Biochemist: This site on an acyl carrier protein from Eubacteriales mixes greasy helical side chains with charged ones and neighbouring loops. How can a nanobody cover the nonpolar surface while satisfying the polar groups?

The target is MEEKNIEFHRDRVYDTLKNIFMQRFSIDIVQQEGKFLDKHLLGWDIGLSARDLLYLYFDIEKEFGVTIPEDDIAEGKFTTFNNIVEMLCNIFEKSSKEAV

The starting nanobody is QVQLQESGGGLVQAGGSLRLSCAASGTTISNYDSGWYRQAPGKEREFVAAIYPGGITDYADSVKGRFTISRDNAKNTVYLQMNSLKPEDTAVYYCAVWGAVSDSGQFLLYWGQGTQVTVSS

Predicted complex (target, then binder):
């Protein structure tokens, strides 16, 4: 039961984040068989600005109901789609263990 | 080791004015975006104003014409002049600096600790 909920949350994180990219930036981030999922968001291939990433930061906090730790940003976790998915999954995993 | 220190908050009558300051250390803020966000009790943190490299500014609709953001590069400080204050402006005001580190392309985002602004009727 709890194991299924954790896997469902990971898939939900992926899909929700994909939808945020489409709604905020009009970017299908999973296009071309996921070619861009490990690309730096500020890099040439995707071309988001720091202002765009601040919008993304607030959209994530709102949609997922989380507060992103400053240390996660300073450690470079807010860099690629896949790194953000992993960051969010770790946030939810920590919250689940501490709440129980 | 970037630090943002807000000052200038306090209690003020409706119709009054306050000037908030955000002094930065550990970075040169003129290279980055700077701004102010605010959070009232029970509400989400909301955008107030931003100043960008080159001096372009942006404001939330609710504060346009009443608030002015500015920057003093020599003092490494961002200001928010708040005029014609209303009770609905009551909030904790946070300074923020954000941008990209040019060498790594890493996103940066720093917050101050916040300064309380209370507008009485």
């Amino acid at each position: 039961m709890e194991e299924k909920n954790i896997e469902f949350h990971r898939d939900r994180v992926y899909d929700t984040l994909k939808n945020i990219f489409m709604q905020r930036f009009s970017i299908d981030i999973v296009q071309q068989e996921g070619k861009f999922l490990d690309k730096h968001l500020l890099g040439w291939d995707i071309g988001l600005s720091a202002r765009d990433l601040l919008y993304l930061y607030f959209d994530i906090e709102k949609e997922f109901g989380v507060t992103i730790p400053e240390d996660d940003i300073a450690e470079g976790k807010f860099t690629t789609f896949n790194n953000i998915v992993e960051m969010l999954c770790n946030i939810f995993e920590k919250s689940s263990k501490e709440a129980v | 080791q970037v630090q943002l220190q807000e000052s200038g908050g306090g209690l003020v009558q409706a119709g009054g004015s306050l000037r908030l300051s955000c002094a930065a250390s550990g970075t040169t803020i003129s290279n980055y975006d700077s701004g102010w966000y605010r959070q009232a009790p029970g509400k989400e943190r909301e955008f107030v104003a931003a100043i960008y490299p080159g001096g372009i500014t942006d404001y939330a609709d609710s504060v346009k014409g009443r608030f002015t953001i500015s920057r003093d590069n020599a003092k490494n400080t961002v200001y928010l002049q708040m005029n014609s204050l209303k009770p609905e402006d009551t909030a904790v005001y946070y300074c923020a600096v954000w941008g990209a580190v040019s060498d790594s392309g890493q996103f940066l985002l720093y917050w101050g600790q916040g300064t309380q602004v209370t507008v009485s009727s």

Structural biologist: Every structure and outcome here is computed, and none is measured. Numbering is sequential, following no antibody scheme. Initially, binder Y37, W98, F107, L109 and W111 cover the patch around target L54 and F58.

Biochemist: Y52→E/S104→Q/F107→M in the binder would impair recognition. True?

Structural biologist: True, severely so in the prediction. Binder Y52 lies against target R51, S104 grazes H40, and F107 nestles among A50, L53, L54 and F78. The variant cannot be placed reliably, perhaps because two packing rings are gone.

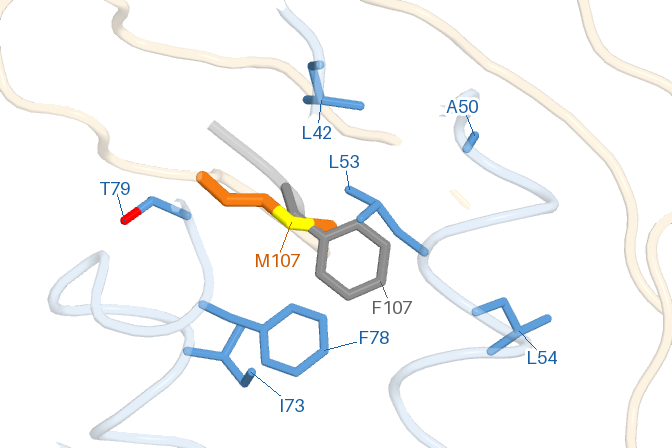
F107→M is shown near target A50, L53, L54 and F78, with the old side chain gray, the new orange and target residues blue. Only one of the repeated predictions is pictured each time, with dashes for its possible hydrogen bonds; some don't hold up in repeat predictions, and the text doesn't count them.

Biochemist: Would D33→Y/Y52→N/F107→P disrupt binding?

Structural biologist: Yes, predicted binding collapses, leaving no trustworthy complex. Binder D33 and Y52 both border target R51, so the arginine loses a nearby acid and its packing partner. Proline may also distort CDR3.

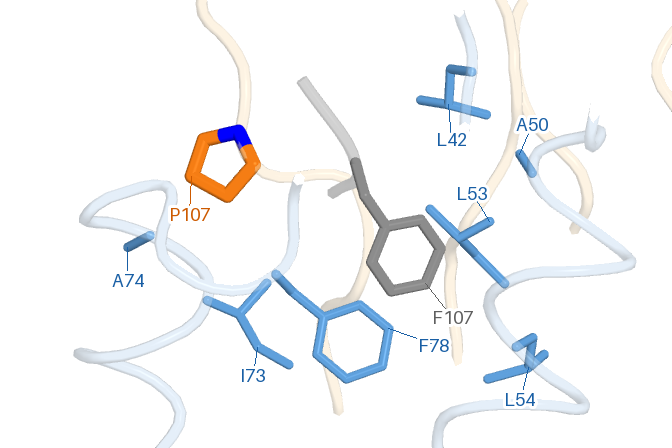
F107→P is overlaid on the baseline pose beside target L53, L54 and F78.

Biochemist: Is Y52→F/G99→Q/L109→V expected to enhance or reduce affinity?

Structural biologist: Expected to reduce it greatly. Binder L109 reaches target L54, Y57 and I73, while G99 skims A50. Valine may fall short and glutamine may crowd, but the new geometry is uncertain.

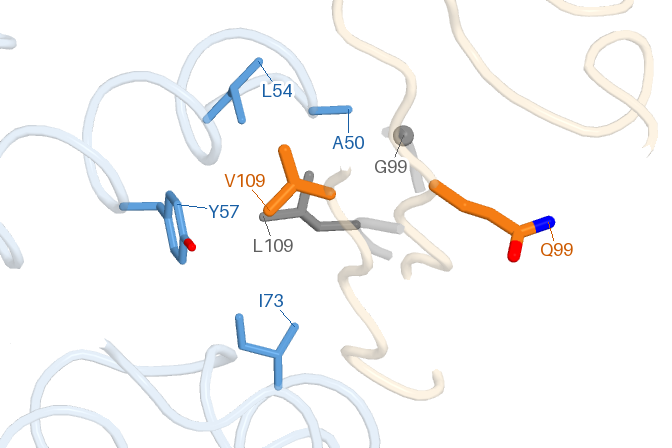
L109→V/G99→Q appears with target A50, L54, Y57 and I73.

Biochemist: With only D33→I/Y52→R/Q106→E changed, would binding remain the same?

Structural biologist: No, it is predicted to fall steeply, with no dependable docking. Removing an acid and adding arginine beside target R51 could cause repulsion. Glutamate also cannot donate the hydrogen bond that binder Q106 gives the target's A74 backbone.

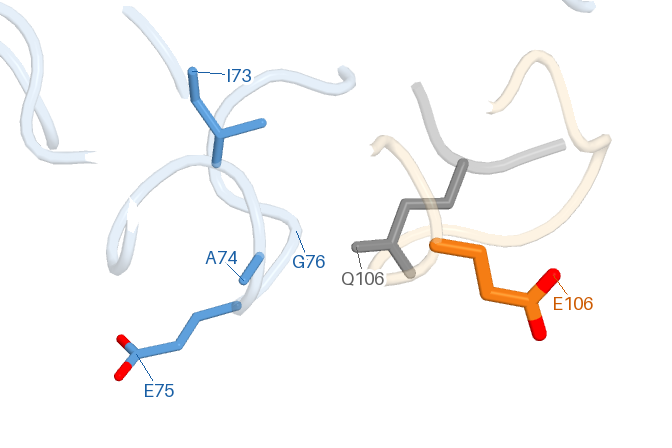
Q106→E appears beside target A74, E75 and G76.

Biochemist: Is D33→G/W98→Y/F107→Y an upgrade?

Structural biologist: No, a large predicted downgrade, without a settled pose. Binder W98 and F107 both rest on target L54. A hydroxyl at 107 may suit that nonpolar pocket poorly, though the other edits could contribute.

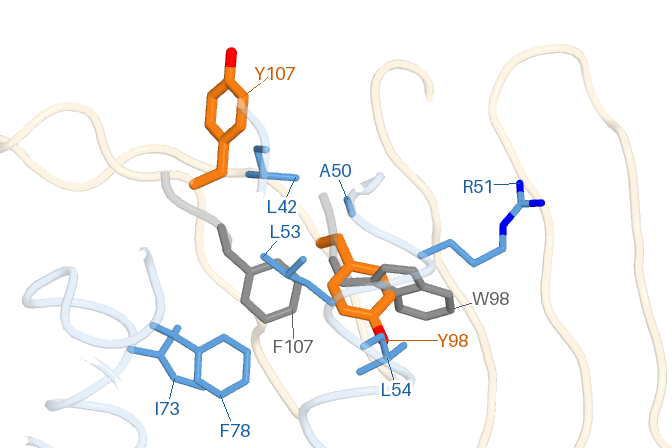
F107→Y/W98→Y is overlaid on the baseline pose near target R51, L54 and F78.

Biochemist: Does Y52→E/W98→L/G99→W leave binding unchanged?

Structural biologist: No, modelled binding goes down. Binder L98 keeps target L54 and adds A50 and R51, but E52 loses R51 and W99 finds no steady partner. Binder Q106 also leaves target G76, and fresh packing elsewhere apparently cannot compensate.

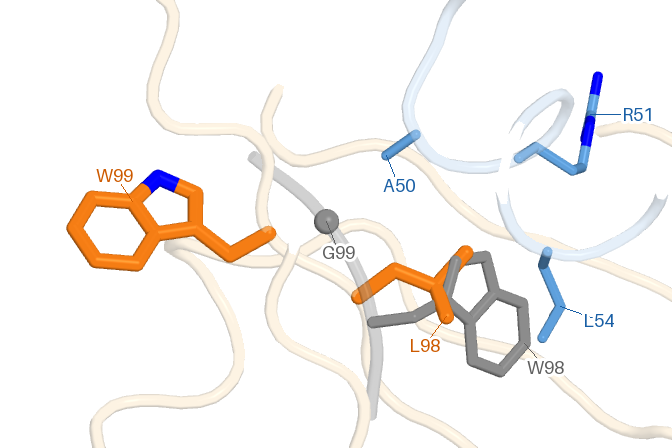
W98→L/G99→W appears with target A50, R51 and L54.

Biochemist: Y52→W/G99→L/F107→V would impair recognition. True?

Structural biologist: True, predicted recognition is far poorer, and no clear arrangement emerges. Valine may underfill binder F107's pocket, while tryptophan and leucine add bulk beside target R51 and A50.

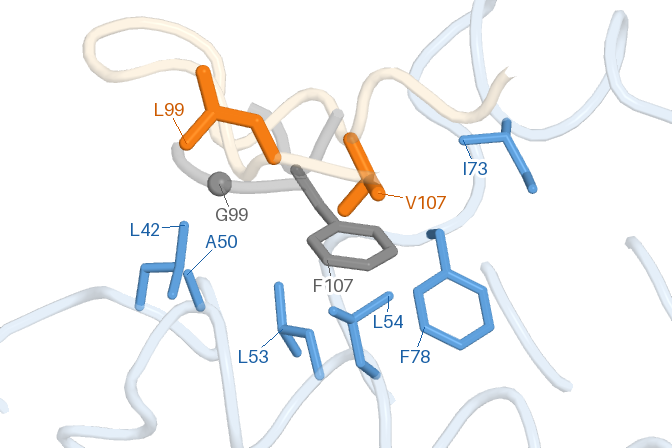
F107→V/G99→L appears near target A50, L53, L54 and F78.

Biochemist: Would D58→N/S102→R/G105→Y disrupt binding?

Structural biologist: No, it enhances predicted binding. Binder G105 only brushes target H40 and L42, whereas tyrosine packs against both and G43. Binder A100 gains target L42, although Q106 loses its packing on G76. Neither N58 nor R102 steadily touches the target, so the ring covering that loop is the likeliest cause. All three edits enter the baseline.

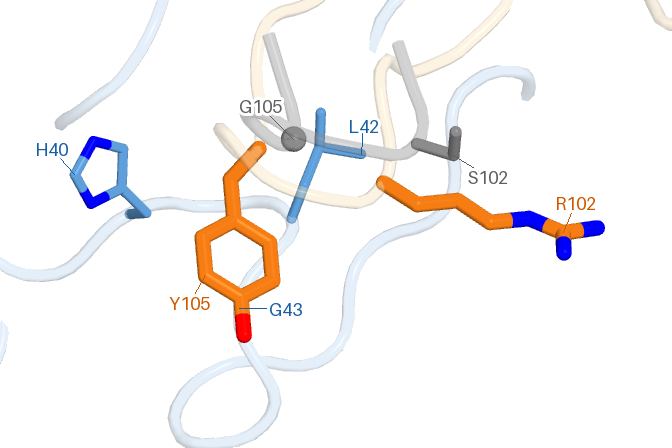
G105→Y/S102→R appears with target H40, L42 and G43.

Biochemist: Should Y52→H/G99→T/Y110→R enhance or reduce affinity?

Structural biologist: It is expected to reduce it sharply. Binder R110 gains a salt bridge to target E70, and R102 hydrogen-bonds to the target backbone. However, binder H52 loses target R51, F107 loses A50 and L54, and Q106 loses A74. Peripheral polar bonds seem a poor trade for central packing.

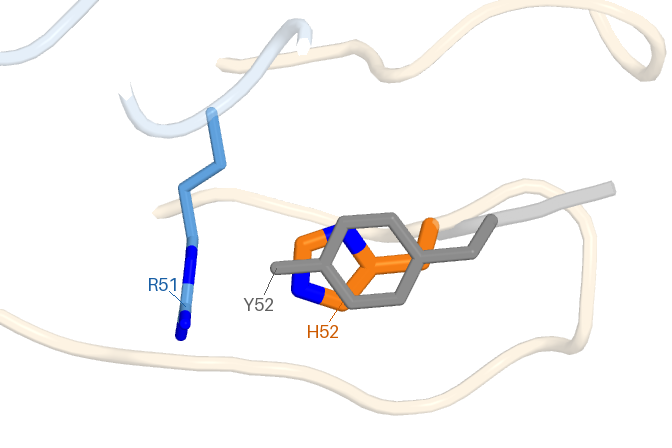
Y52→H is shown with target R51.

Biochemist: If I56→S/W98→Y/S104→T were the only difference, would binding remain the same?

Structural biologist: Yes, about the same in the prediction, so the baseline stays. Binder Y98 keeps tryptophan's contacts with target A50 and L54 and adds R51. Binder position 56 still lacks a steady partner, and 104 still grazes target H40.

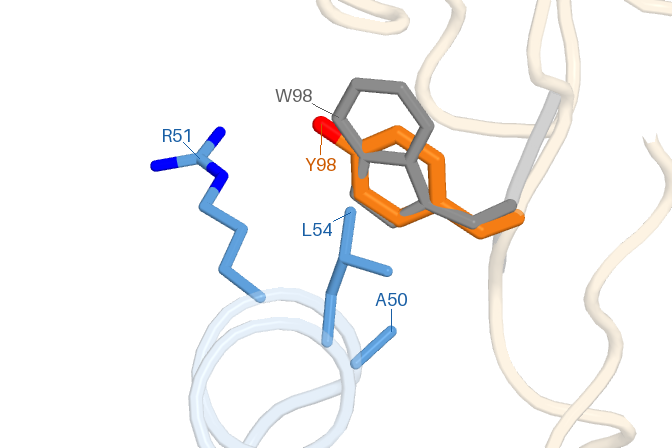
W98→Y appears against target A50, R51 and L54.

Biochemist: Is P53→S/W98→Y/D103→E/S104→T an upgrade over the baseline?

Structural biologist: Yes, a predicted upgrade, and all four edits carry forward. Binder Y98 trades target A50 for R51 while holding L54. Binder S53 loses proline's faint touch on R51, E103 has no steady contact, and T104 remains marginal. The previous step shares two of these edits, and the contacts don't explain the difference.

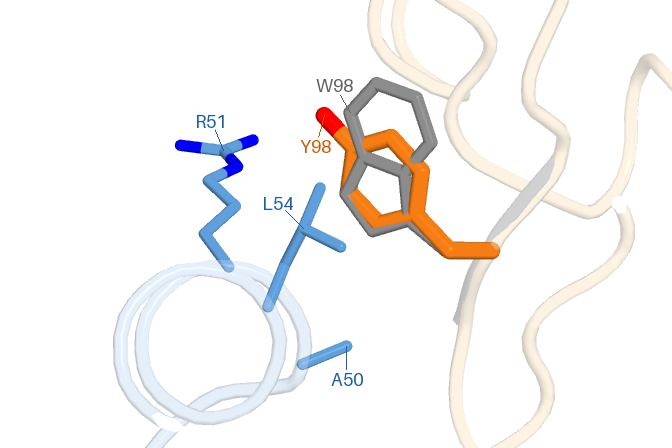
W98→Y is drawn beside target A50, R51 and L54.

Biochemist: Does Y52→Q/Q106→S/F107→V/L109→I leave binding unchanged?

Structural biologist: No, computed binding plunges, with no convincing placement. Binder Q106 is only loosely engaged in this baseline, so I suspect the lost rings at 52 and 107, or altered branching at 109 against target L54, Y57 and I73.

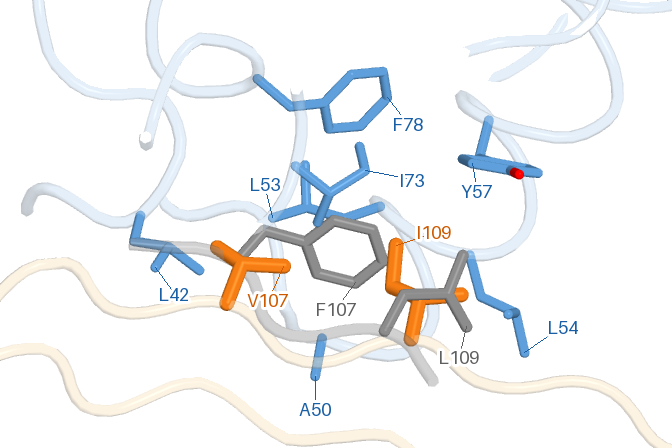
F107→V/L109→I appears among target L54, Y57, I73 and F78.

Biochemist: Y98→N/A100→G/Y105→V/L109→I would impair recognition. True?

Structural biologist: True, the predicted damage is large and the pose unresolved. Smaller side chains probably sacrifice binder Y98's packing on target R51 and L54, along with the cover that A100 and Y105 give target L42.

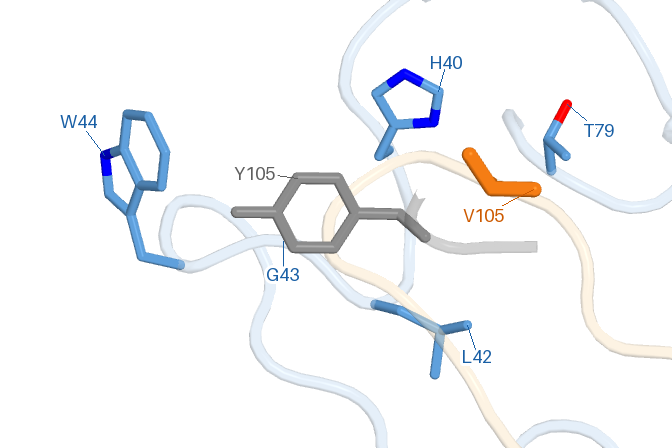
Y105→V is overlaid on the baseline pose near target H40, L42 and G43.

Biochemist: Would Y52→F/Y98→F/T104→D/Y105→F disrupt binding?

Structural biologist: Yes, predicted binding weakens. Binder F52 and F105 retain their packing, and D104 still grazes target H40. But target R51 loses both its contact with binder position 98 and the baseline's salt bridge to binder D33. The tyrosine hydroxyls may help organize that polar corner.

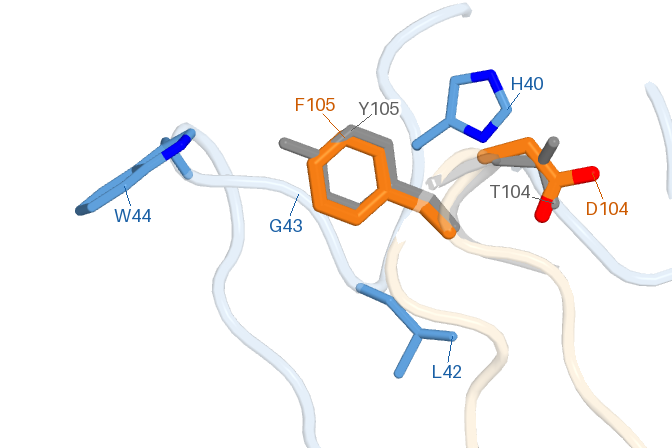
Y105→F/T104→D appears beside target H40, L42 and G43.

Biochemist: Is D33→E/Y105→M/F107→W expected to enhance or reduce affinity?

Structural biologist: Expected to reduce it. Binder E33 keeps the bridge to target R51, while M105 loses G43 but gains a backbone hydrogen bond to H40. Binder W107 additionally reaches target Y57 and I73 and hydrogen-bonds to A50's backbone. Yet framework Y37 and R45 lose target L54 and F58 respectively, suggesting that the bigger ring shifts the fit.

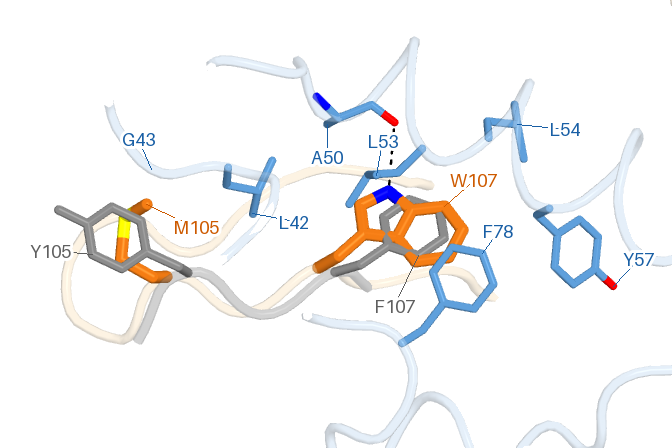
F107→W/Y105→M appears with target L42, A50, L54 and Y57.

Biochemist: With only D33→S/Y52→F/F107→I changed, would binding hold steady?

Structural biologist: No, it drops heavily in the prediction, leaving no credible pose. Serine cannot form binder D33's salt bridge with target R51, and isoleucine probably cannot reproduce F107's flat packing surface.

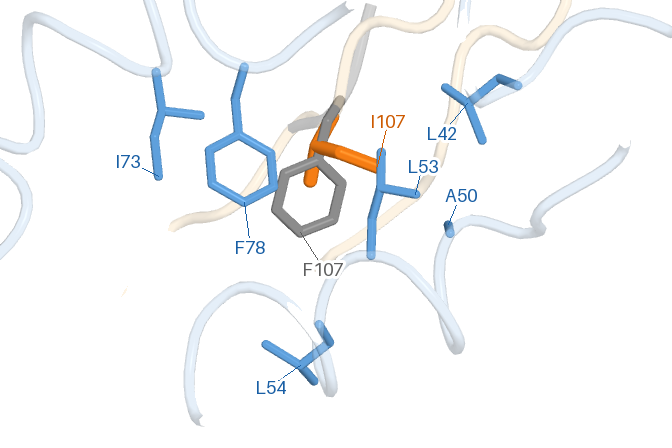
F107→I is overlaid on the baseline pose among target A50, L53, L54 and F78.

Biochemist: Is Y52→Q/Y98→F/F107→S/Y110→K an upgrade?

Structural biologist: No, a major predicted downgrade, with the binder's position uncertain. Serine would likely leave the pocket by target L53 and F78 unfilled, while both tyrosines against target R51 are replaced. Any attraction between binder K110 and target E70 seems insufficient.

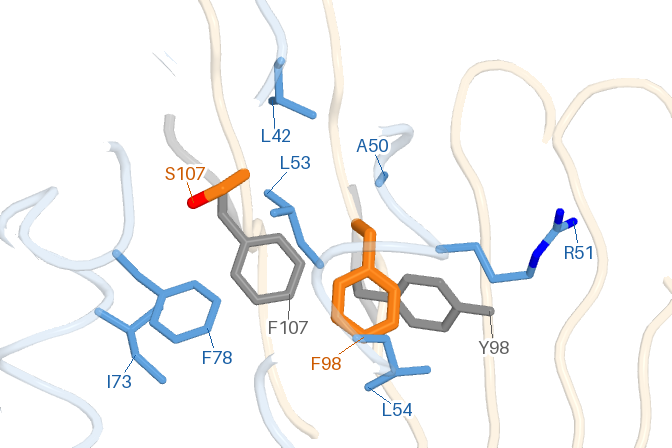
F107→S/Y98→F appears near target R51, L53, L54 and F78.

Biochemist: Which design comes out best?

Structural biologist: The one carrying P53→S/D58→N/W98→Y/S102→R/D103→E/S104→T/G105→Y, which has a confident modelled interface and far better predicted binding than the start.

Its sequence is QVQLQESGGGLVQAGGSLRLSCAASGTTISNYDSGWYRQAPGKEREFVAAIYSGGITNYADSVKGRFTISRDNAKNTVYLQMNSLKPEDTAVYYCAVYGAVRETYQFLLYWGQGTQVTVSS

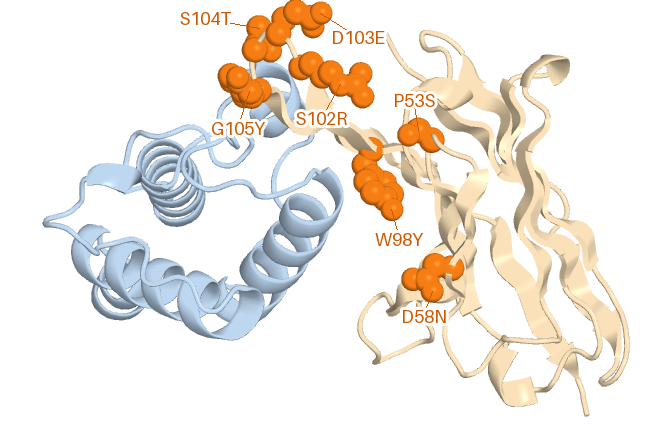
The whole complex shows the target in pale blue and the binder in pale orange, with side chains that differ from the start as orange spheres.

Biochemist: What does this target want from a binder?

Structural biologist: The predictions favor a fitted nonpolar centre: binder F107 among target A50, L53, L54 and F78, and binder L109 against L54, Y57 and I73. They favor an acid at binder 33 and tyrosines at 52 and 98 around target R51, plus a ring at 105 over the target's H40–G43 loop, supported by binder A100. Framework Y37, R45 and W111 cover target F58, while binder E44 pairs with target K62.

They argue against replacing binder Y52 or F107, enlarging G99, or trading central packing for peripheral charge pairs. Every step doing so fares worse, although those edits always come with others, so their individual costs remain inferred.